# Changing a minibinder's side chains against a bacterial pyrophosphokinase

The target was 2-amino-4-hydroxy-6-hydroxymethyldihydropteridine pyrophosphokinase from Bacteroidota.

Target sequence: MHTYYFLLGSNVGNRKENLTKAIDVIHKEIGTVIARSSVYETEPWGLKDQPDFYNMAIEVHSAMDPEKVFVKVKEIEQLLERENNIKWGPRSIDVDILYCDQIVMKKDHLQIPHPQIYNRNFVLIPLMEIAGDYTDPVKKHTIEEIYDACEDECEVFMLDD

Starting binder sequence: SMKDVMIAEAKAEQERTKEEVNKVWAAYQASTDGEERDALLRRYIELKMHAAALFRKIIKLES

This is the structural model for those sequences.
């Protein structure tokens, strides 16, 4: 049994609905969703005309190993993109594996911990809500300590339910 | 200020809750009894939810 942390993201269509659908499919196909953060809105990075991203973090307990989870995650992203019938544009949902227990893995297709954790407020803030005292296996610091050292100036706003 | 007191109290309870999460998780990992493991997992989830609620309270007070 493994503890996974995922980051979910959406900036196309009904963003909250996309996140909820992703959680439901993850719970059915990957493992038990133990905790979920609030939804956070972030400024668009780089492109002026993109909608703001909605991001959230979840904790999931699963017996599946990281390679199987990666395959399932890609299937879920493809499934939800097809259901939204988006032909020309960004994906409706991103599902990223942030952590699996204390596993450190560097493969061409899969890095755990996720390399974007350390420098992005839109990852760290939702993750702190549900896992602020989790200790990163590479940096040997808690998520809260990593956030305190992070120099990202991107604004991240907690959405009300 | 009253607001500063409320923030300090929420942070203190958050730290106590996080400590209890760690204890309950360690007990869950050490347990081999099915009923005990189920109870510990329910307590773990309850404590995680409480810690997250305190985090949200602190953000709102600091905004």
């Amino acid at each position: 049994m493994h503890t996974y942390y995922f980051l979910l993201g959406s900036n196309v269509g009904n963003r909250k609905e996309n996140l909820t659908k992703a959680i439901d499919v993850i719970h059915k196909e990957i493992g038990t969703v133990i905790a979920r953060s609030s939804v956070y809105e972030t400024e668009p990075w780089g492109l002026k005309d993109q909608p703001d991203f909605y991001n959230m973090a979840i904790e999931v307990h699963s017996a599946m190993d990281p390679e199987k989870v990666f395959v399932k995650v890609k299937e879920i992203e493809q499934l939800l993109e097809r259901e939204n019938n988006i032909k020309w544009g960004p994906r409706s949902i991103d599902v990223d594996i942030l952590y699996c227990d204390q596993i450190v893995m560097k493969k061409d297709h899969l890095q755990i911990p996720h390399p974007q954790i350390y420098n992005r407020n839109f990852v760290l803030i939702p993750l702190m809500e549900i896992a602020g005292d989790y200790t990163d296996p590479v940096k040997k610091h808690t998520i809260e300590e990593i956030y305190d050292a992070c120099e990202d100036e991107c604004e991240v706003f907690m959405l009300d339910d | 200020s009253m607001k500063d007191v409320m923030i300090a109290e929420a942070k203190a309870e958050q730290e106590r809750t996080k400590e209890e999460v760690n204890k309950v998780w360690a007990a869950y990992q050490a347990s081999t009894d099915g009923e005990e493991r189920d109870a510990l997992l329910r307590r773990y989830i309850e404590l995680k939810m409480h810690a997250a609620a305190l985090f949200r309270k602190i953000i709102k007070l600091e905004s």

All structures and binding outcomes here were predicted by a model, and none was measured experimentally.

## 1. Lys18Trp

Lys18Trp, in the binder's first helix, was predicted to weaken binding greatly. The lysine had rested against target Asp133 and formed a salt bridge with target Glu144. Tryptophan cannot supply that charge, but the mutant could not be placed reliably on the target, so the cause remained uncertain. The starting design stayed the incumbent.

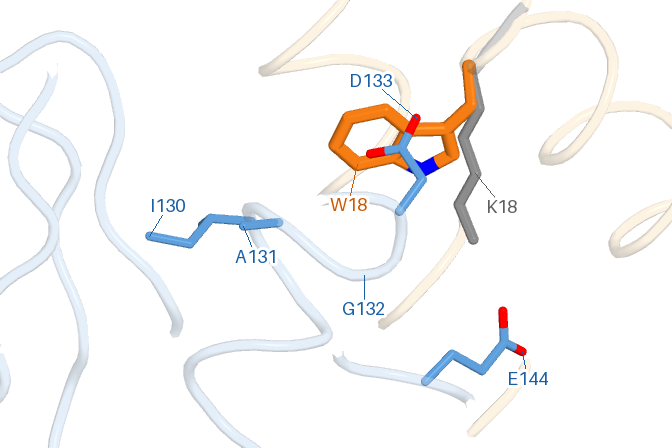
Lys18Trp overlaid on the earlier pose near target Asp133 and Glu144, with the old side chain gray, the new one orange and target residues blue. These views use one predicted model apiece and draw its polar contacts as dashes; a bond that most other predictions lack is treated as absent in the text.

## 2. Ala52Ser/Ile59Phe

Predicted affinity increased with Ala52Ser/Ile59Phe, both in the second helix, and this mutant became the incumbent. Serine kept alanine's contact with target Glu129 and added a hydrogen bond to it. Isoleucine had only grazed target Tyr40 and Met158, whereas phenylalanine settled against both and against target Ile125. An aromatic ring suits such a hydrophobic patch, though this mutant alone could not apportion the credit.

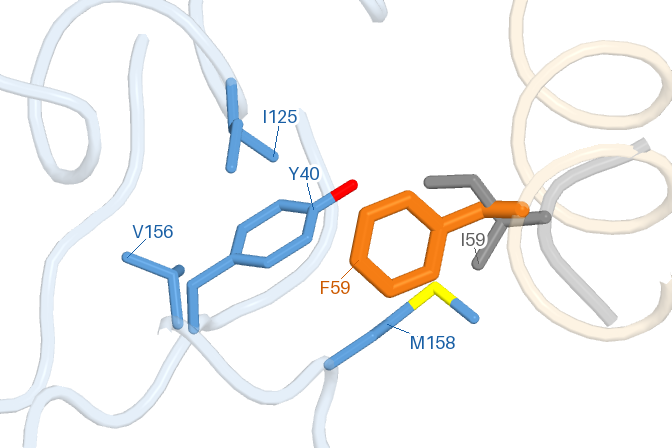
Ile59Phe beside target Tyr40, Ile125, Val156 and Met158.

## 3. Ile45Gln/Phe55Tyr

The second-helix pair Ile45Gln/Phe55Tyr underperformed the incumbent in silico. Glutamine retained the contact with target Ile34 and hydrogen-bonded to its backbone. Tyrosine, like phenylalanine, lay against target Met128 and Glu129, and it added a hydrogen bond to the backbone of target Ile125. The new bonds may not have repaid the cost of stripping water from polar groups.

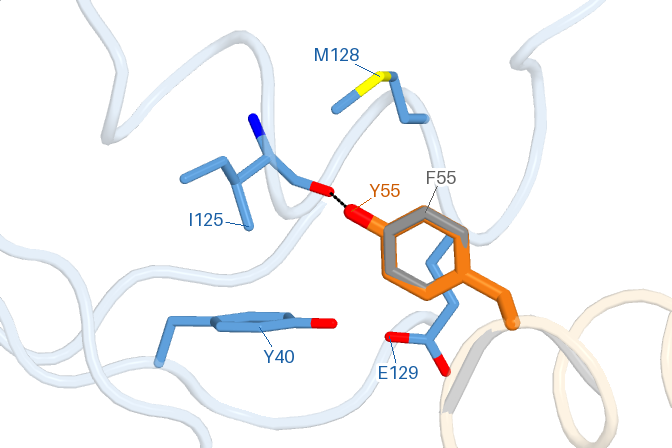
Phe55Tyr among target Tyr40, Ile125, Met128 and Glu129.

## 4. Phe55Lys

Phe55Lys was predicted to be severely damaging. The ring's contacts with target Met128 and Glu129 disappeared, and the binder adopted a different pose in which lysine merely brushed target Asp148. A flexible, charged side chain apparently could not replace the broad nonpolar surface of phenylalanine.

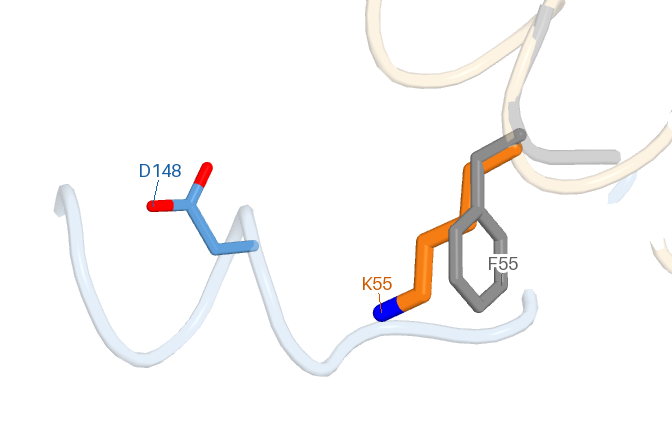
Phe55Lys near target Asp148, with the old binder overlaid on the new pose.

## 5. Lys60Asn

Lys60Asn, near the end of the second helix, was predicted to be tolerated, with affinity about unchanged. Lysine had leaned on target Met158, which the shorter asparagine scarcely reached. That contact therefore seemed to contribute little. The incumbent kept its lysine.

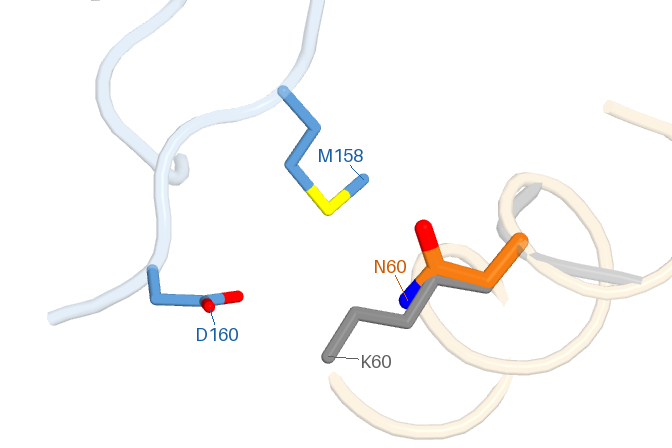
Lys60Asn beside target Met158 and Asp160.

## 6. Leu41Ser/Phe55Leu

With Leu41Ser/Phe55Leu, predicted affinity decreased sharply. Binder Leu41, in the second helix, had made only glancing contact with target Ile34, while binder Phe55 had lain against target Met128 and Glu129. Both changes removed nonpolar surface, but no dependable pose emerged, and neither could be blamed individually.

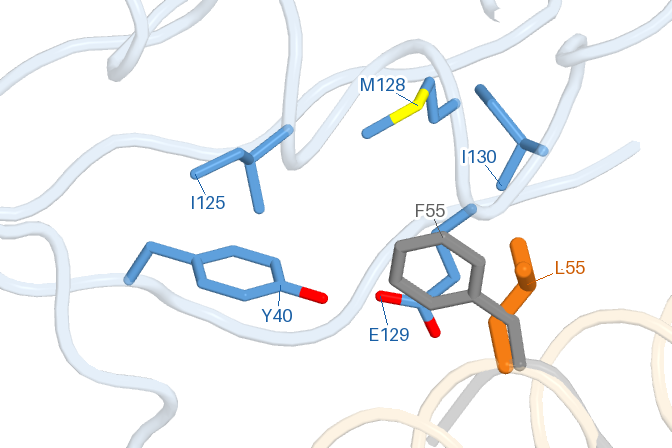
Phe55Leu overlaid on the earlier pose near target Met128 and Glu129.

## 7. Phe59Ile

The reversion Phe59Ile was predicted to diminish binding. Isoleucine held on to target Met158 but lost the ring's contacts with target Tyr40 and Ile125. Because binder Ser52 remained, this mutant isolated the value of phenylalanine, which probably came from covering more of the hydrophobic patch.

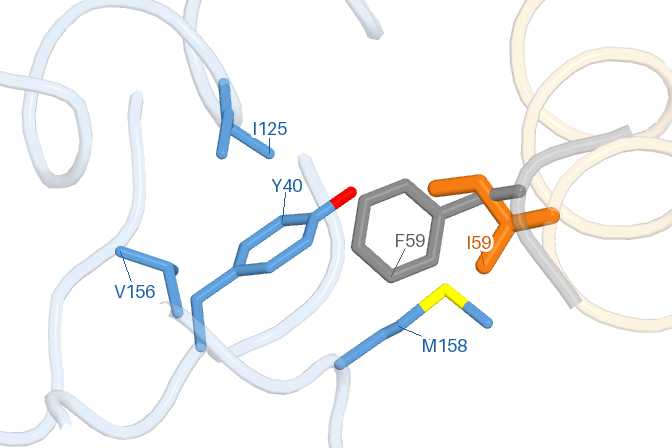
Phe59Ile among target Tyr40, Ile125, Val156 and Met158.

## 8. Ser52His

Ser52His underperformed in silico by a wide margin. Histidine still contacted target Glu129 and also reached target Ile130, but serine's hydrogen bond to the glutamate was gone. The extra contact was no compensation, perhaps because a ring was too bulky where the helix approached the target closely.

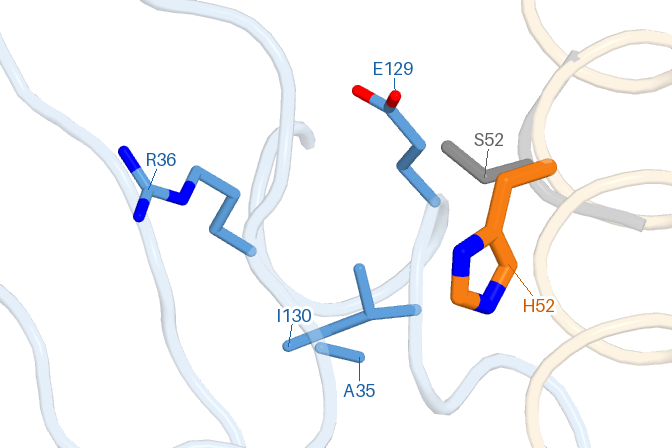
Ser52His near target Ala35, Arg36, Glu129 and Ile130.

## 9. Arg56Asn/Lys60His

Arg56Asn/Lys60His was predicted to weaken binding substantially. Arginine had extended from the second helix across target Glu129 and Met158, forming a salt bridge with the glutamate. Asparagine kept the methionine contact and hydrogen-bonded to target Ser38, while histidine only skimmed target Met158 and Asp160. Since binder position 60 had already tolerated a change, the lost salt bridge was the likelier cause, although it was not tested alone.

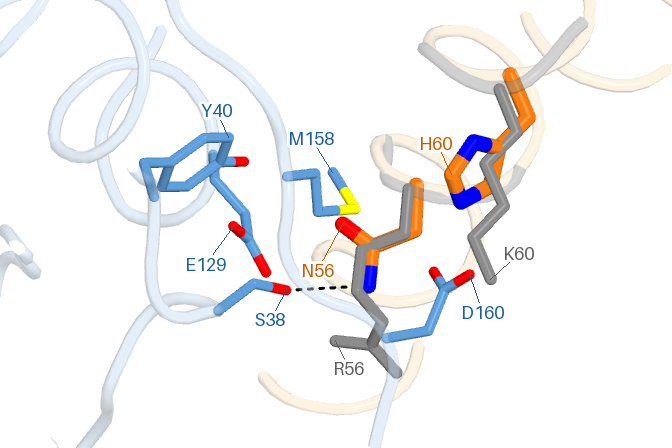
Arg56Asn/Lys60His with target Ser38, Glu129, Met158 and Asp160.

## 10. Ser52Val

Predicted affinity fell steeply with Ser52Val. Like histidine, valine touched target Glu129 and Ile130 without serine's hydrogen bond. Binder Arg56 also lost its packing against target Glu129 and gained a hydrogen bond to target Ser38. Even a small branched side chain seemed enough to disturb this region.

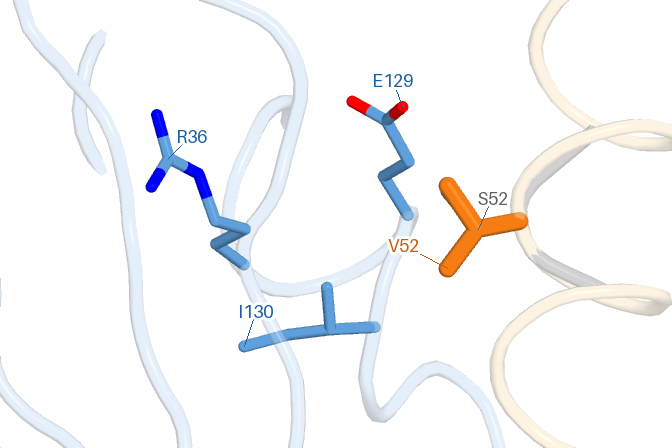
Ser52Val beside target Arg36, Glu129 and Ile130.

## 11. Ser52His/Arg56Gln

Ser52His/Arg56Gln was predicted to be highly damaging. Both the hydrogen bond and the salt bridge to target Glu129 vanished, and the binder moved to another pose. There, histidine met target Tyr147 and Asp148 and hydrogen-bonded to the backbones of target Tyr147 and Cys150, while glutamine lightly touched target Cys150 through Glu153. These contacts apparently could not replace the hold around target Glu129.

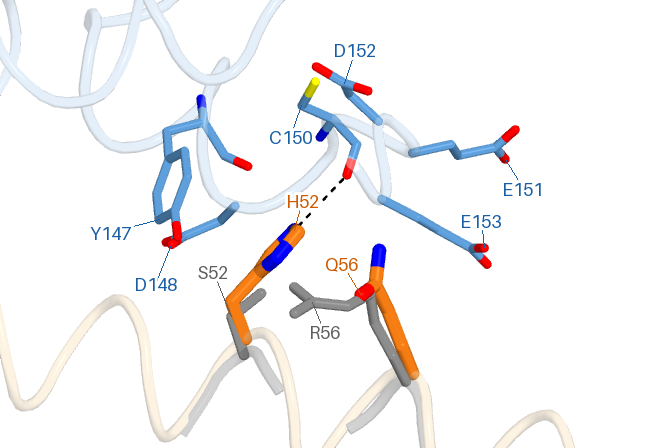
Ser52His/Arg56Gln near target Tyr147, Asp148 and Cys150 through Glu153, with the old binder overlaid on the new pose.

## 12. Ile45Gly

Ile45Gly lowered predicted affinity. Removing the side chain nearly abolished the hydrophobic contact with target Ile34, although binder Lys48 gained a contact with target Ala35. Glycine's flexibility may also have destabilized the helix.

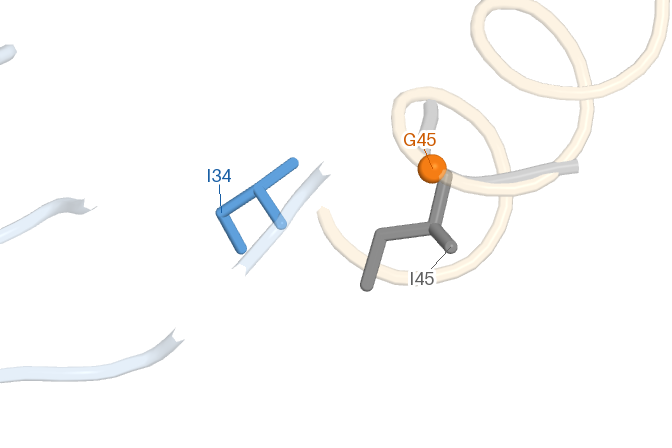
Ile45Gly next to target Ile34.

## 13. Phe55Tyr

On its own, Phe55Tyr was predicted to diminish binding drastically. Phenylalanine had rested on target Met128 and Glu129, but the tyrosine mutant had no trustworthy placement. Its hydroxyl may have been hard to accommodate. The contacts did not explain why the loss had been milder alongside Ile45Gln.

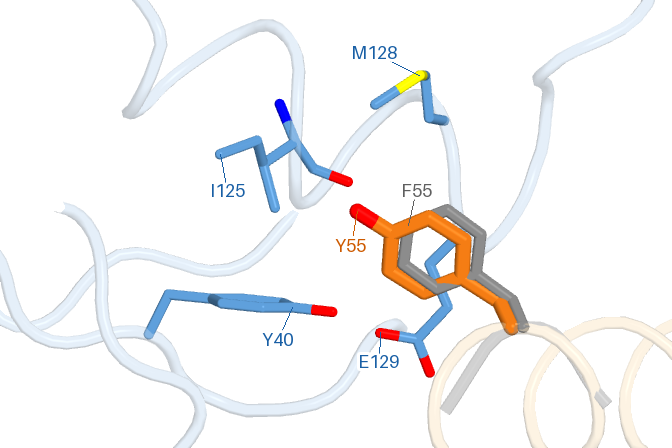
Phe55Tyr overlaid on the earlier pose among target Tyr40, Ile125, Met128 and Glu129.

## 14. Lys18Trp

Lys18Trp, now on the Ala52Ser/Ile59Phe background, was predicted to boost binding and joined the incumbent. Lysine's salt bridges with target Asp133 and Glu144 gave way to tryptophan contacts with target Ile130, Ala131 and Asp133. Binder Lys48 gained packing against target Glu59, and the hydrogen bond from binder Ser52 shifted to the backbone of target Glu129.

The same change had fared very poorly in the starting design. Possibly the better-anchored second helix now allowed the binder to trade charge pairing for the broad surface of an indole ring.

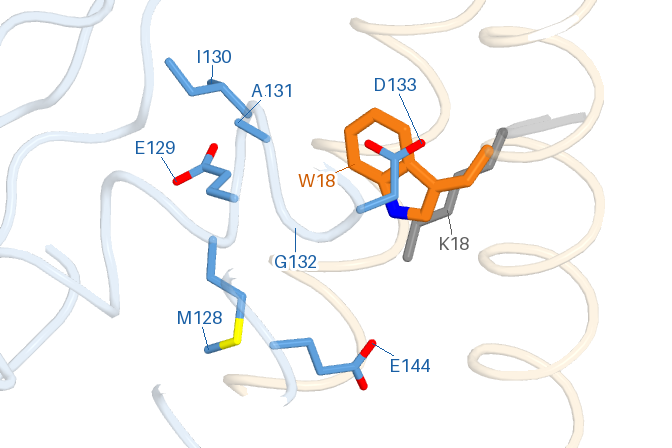
Lys18Trp alongside target Met128 through Asp133 and Glu144.

## 15. Leu41Lys

Leu41Lys heavily underperformed the new incumbent in silico. Leucine had hardly reached target His61, yet the lysine mutant could not be positioned with confidence. So faint a contact did not explain the loss; leucine may instead have supported the binder's own fold.

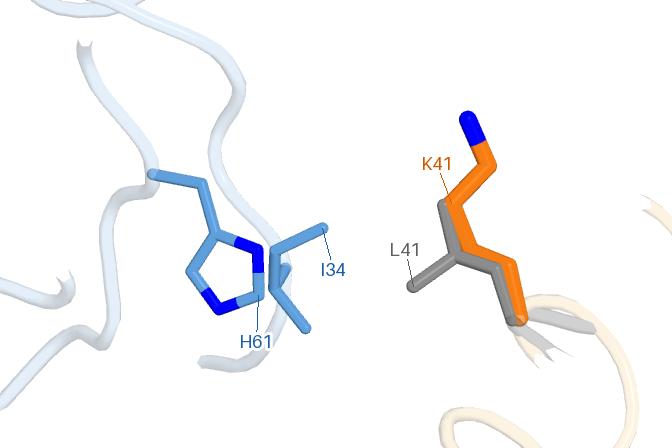
Leu41Lys overlaid on the earlier pose near target Ile34 and His61.

## 16. Val21Lys

Val21Lys, in the first helix, was predicted to strengthen binding and was kept. Valine had made no consistent target contact, whereas the longer, positively charged lysine formed a salt bridge with target Asp133. This restored a charge pairing given up with Lys18Trp, and it appeared to outweigh binder Trp18's loss of contact with target Ile130 and Ala131.

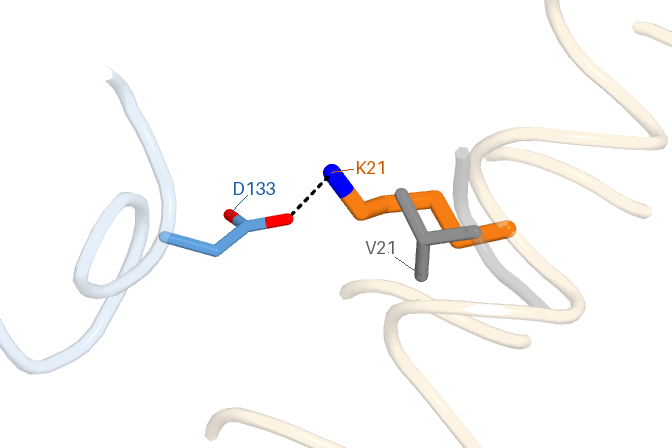
Val21Lys beside target Asp133.

## What the predictions favored

The best design carried Lys18Trp/Val21Lys/Ala52Ser/Ile59Phe. It far outperformed the start in silico and had a confidently predicted interface.

Final binder sequence: SMKDVMIAEAKAEQERTWEEKNKVWAAYQASTDGEERDALLRRYIELKMHASALFRKIFKLES

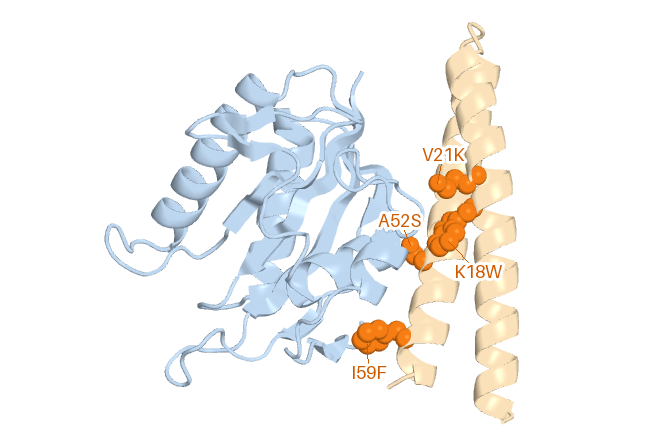
The final complex, with the target pale blue, the binder pale orange and side chains that differ from the start as orange spheres.

On the second helix, the predictions favored phenylalanine at binder position 55, against target Met128 and Glu129, and at position 59, across target Tyr40, Ile125 and Met158. Around target Glu129, they preferred a small, hydrogen-bonding serine at binder position 52 and probably a salt-bridging arginine at 56. Binder Ile45 provided a hydrophobic partner for target Ile34.

On the first helix, the favored arrangement was binder Trp18 against target Gly132 and Asp133, with binder Lys21 pairing with that aspartate. The tryptophan helped only once binder Ser52 and Phe59 were present.

Other interface residues were never varied, so their importance was untested. Binder Trp25 met target His61, binder Tyr44 contacted target Ile34 and hydrogen-bonded to target Glu59, and binder Lys48 formed a salt bridge with that glutamate and a hydrogen bond to the backbone of target Ile130.

Binder position 60 tolerated asparagine. Elsewhere on the binder, the predictions argued against bulky or branched residues at 52, glycine at 45, lysine at 41, and replacing Phe55, even with a residue as similar as tyrosine.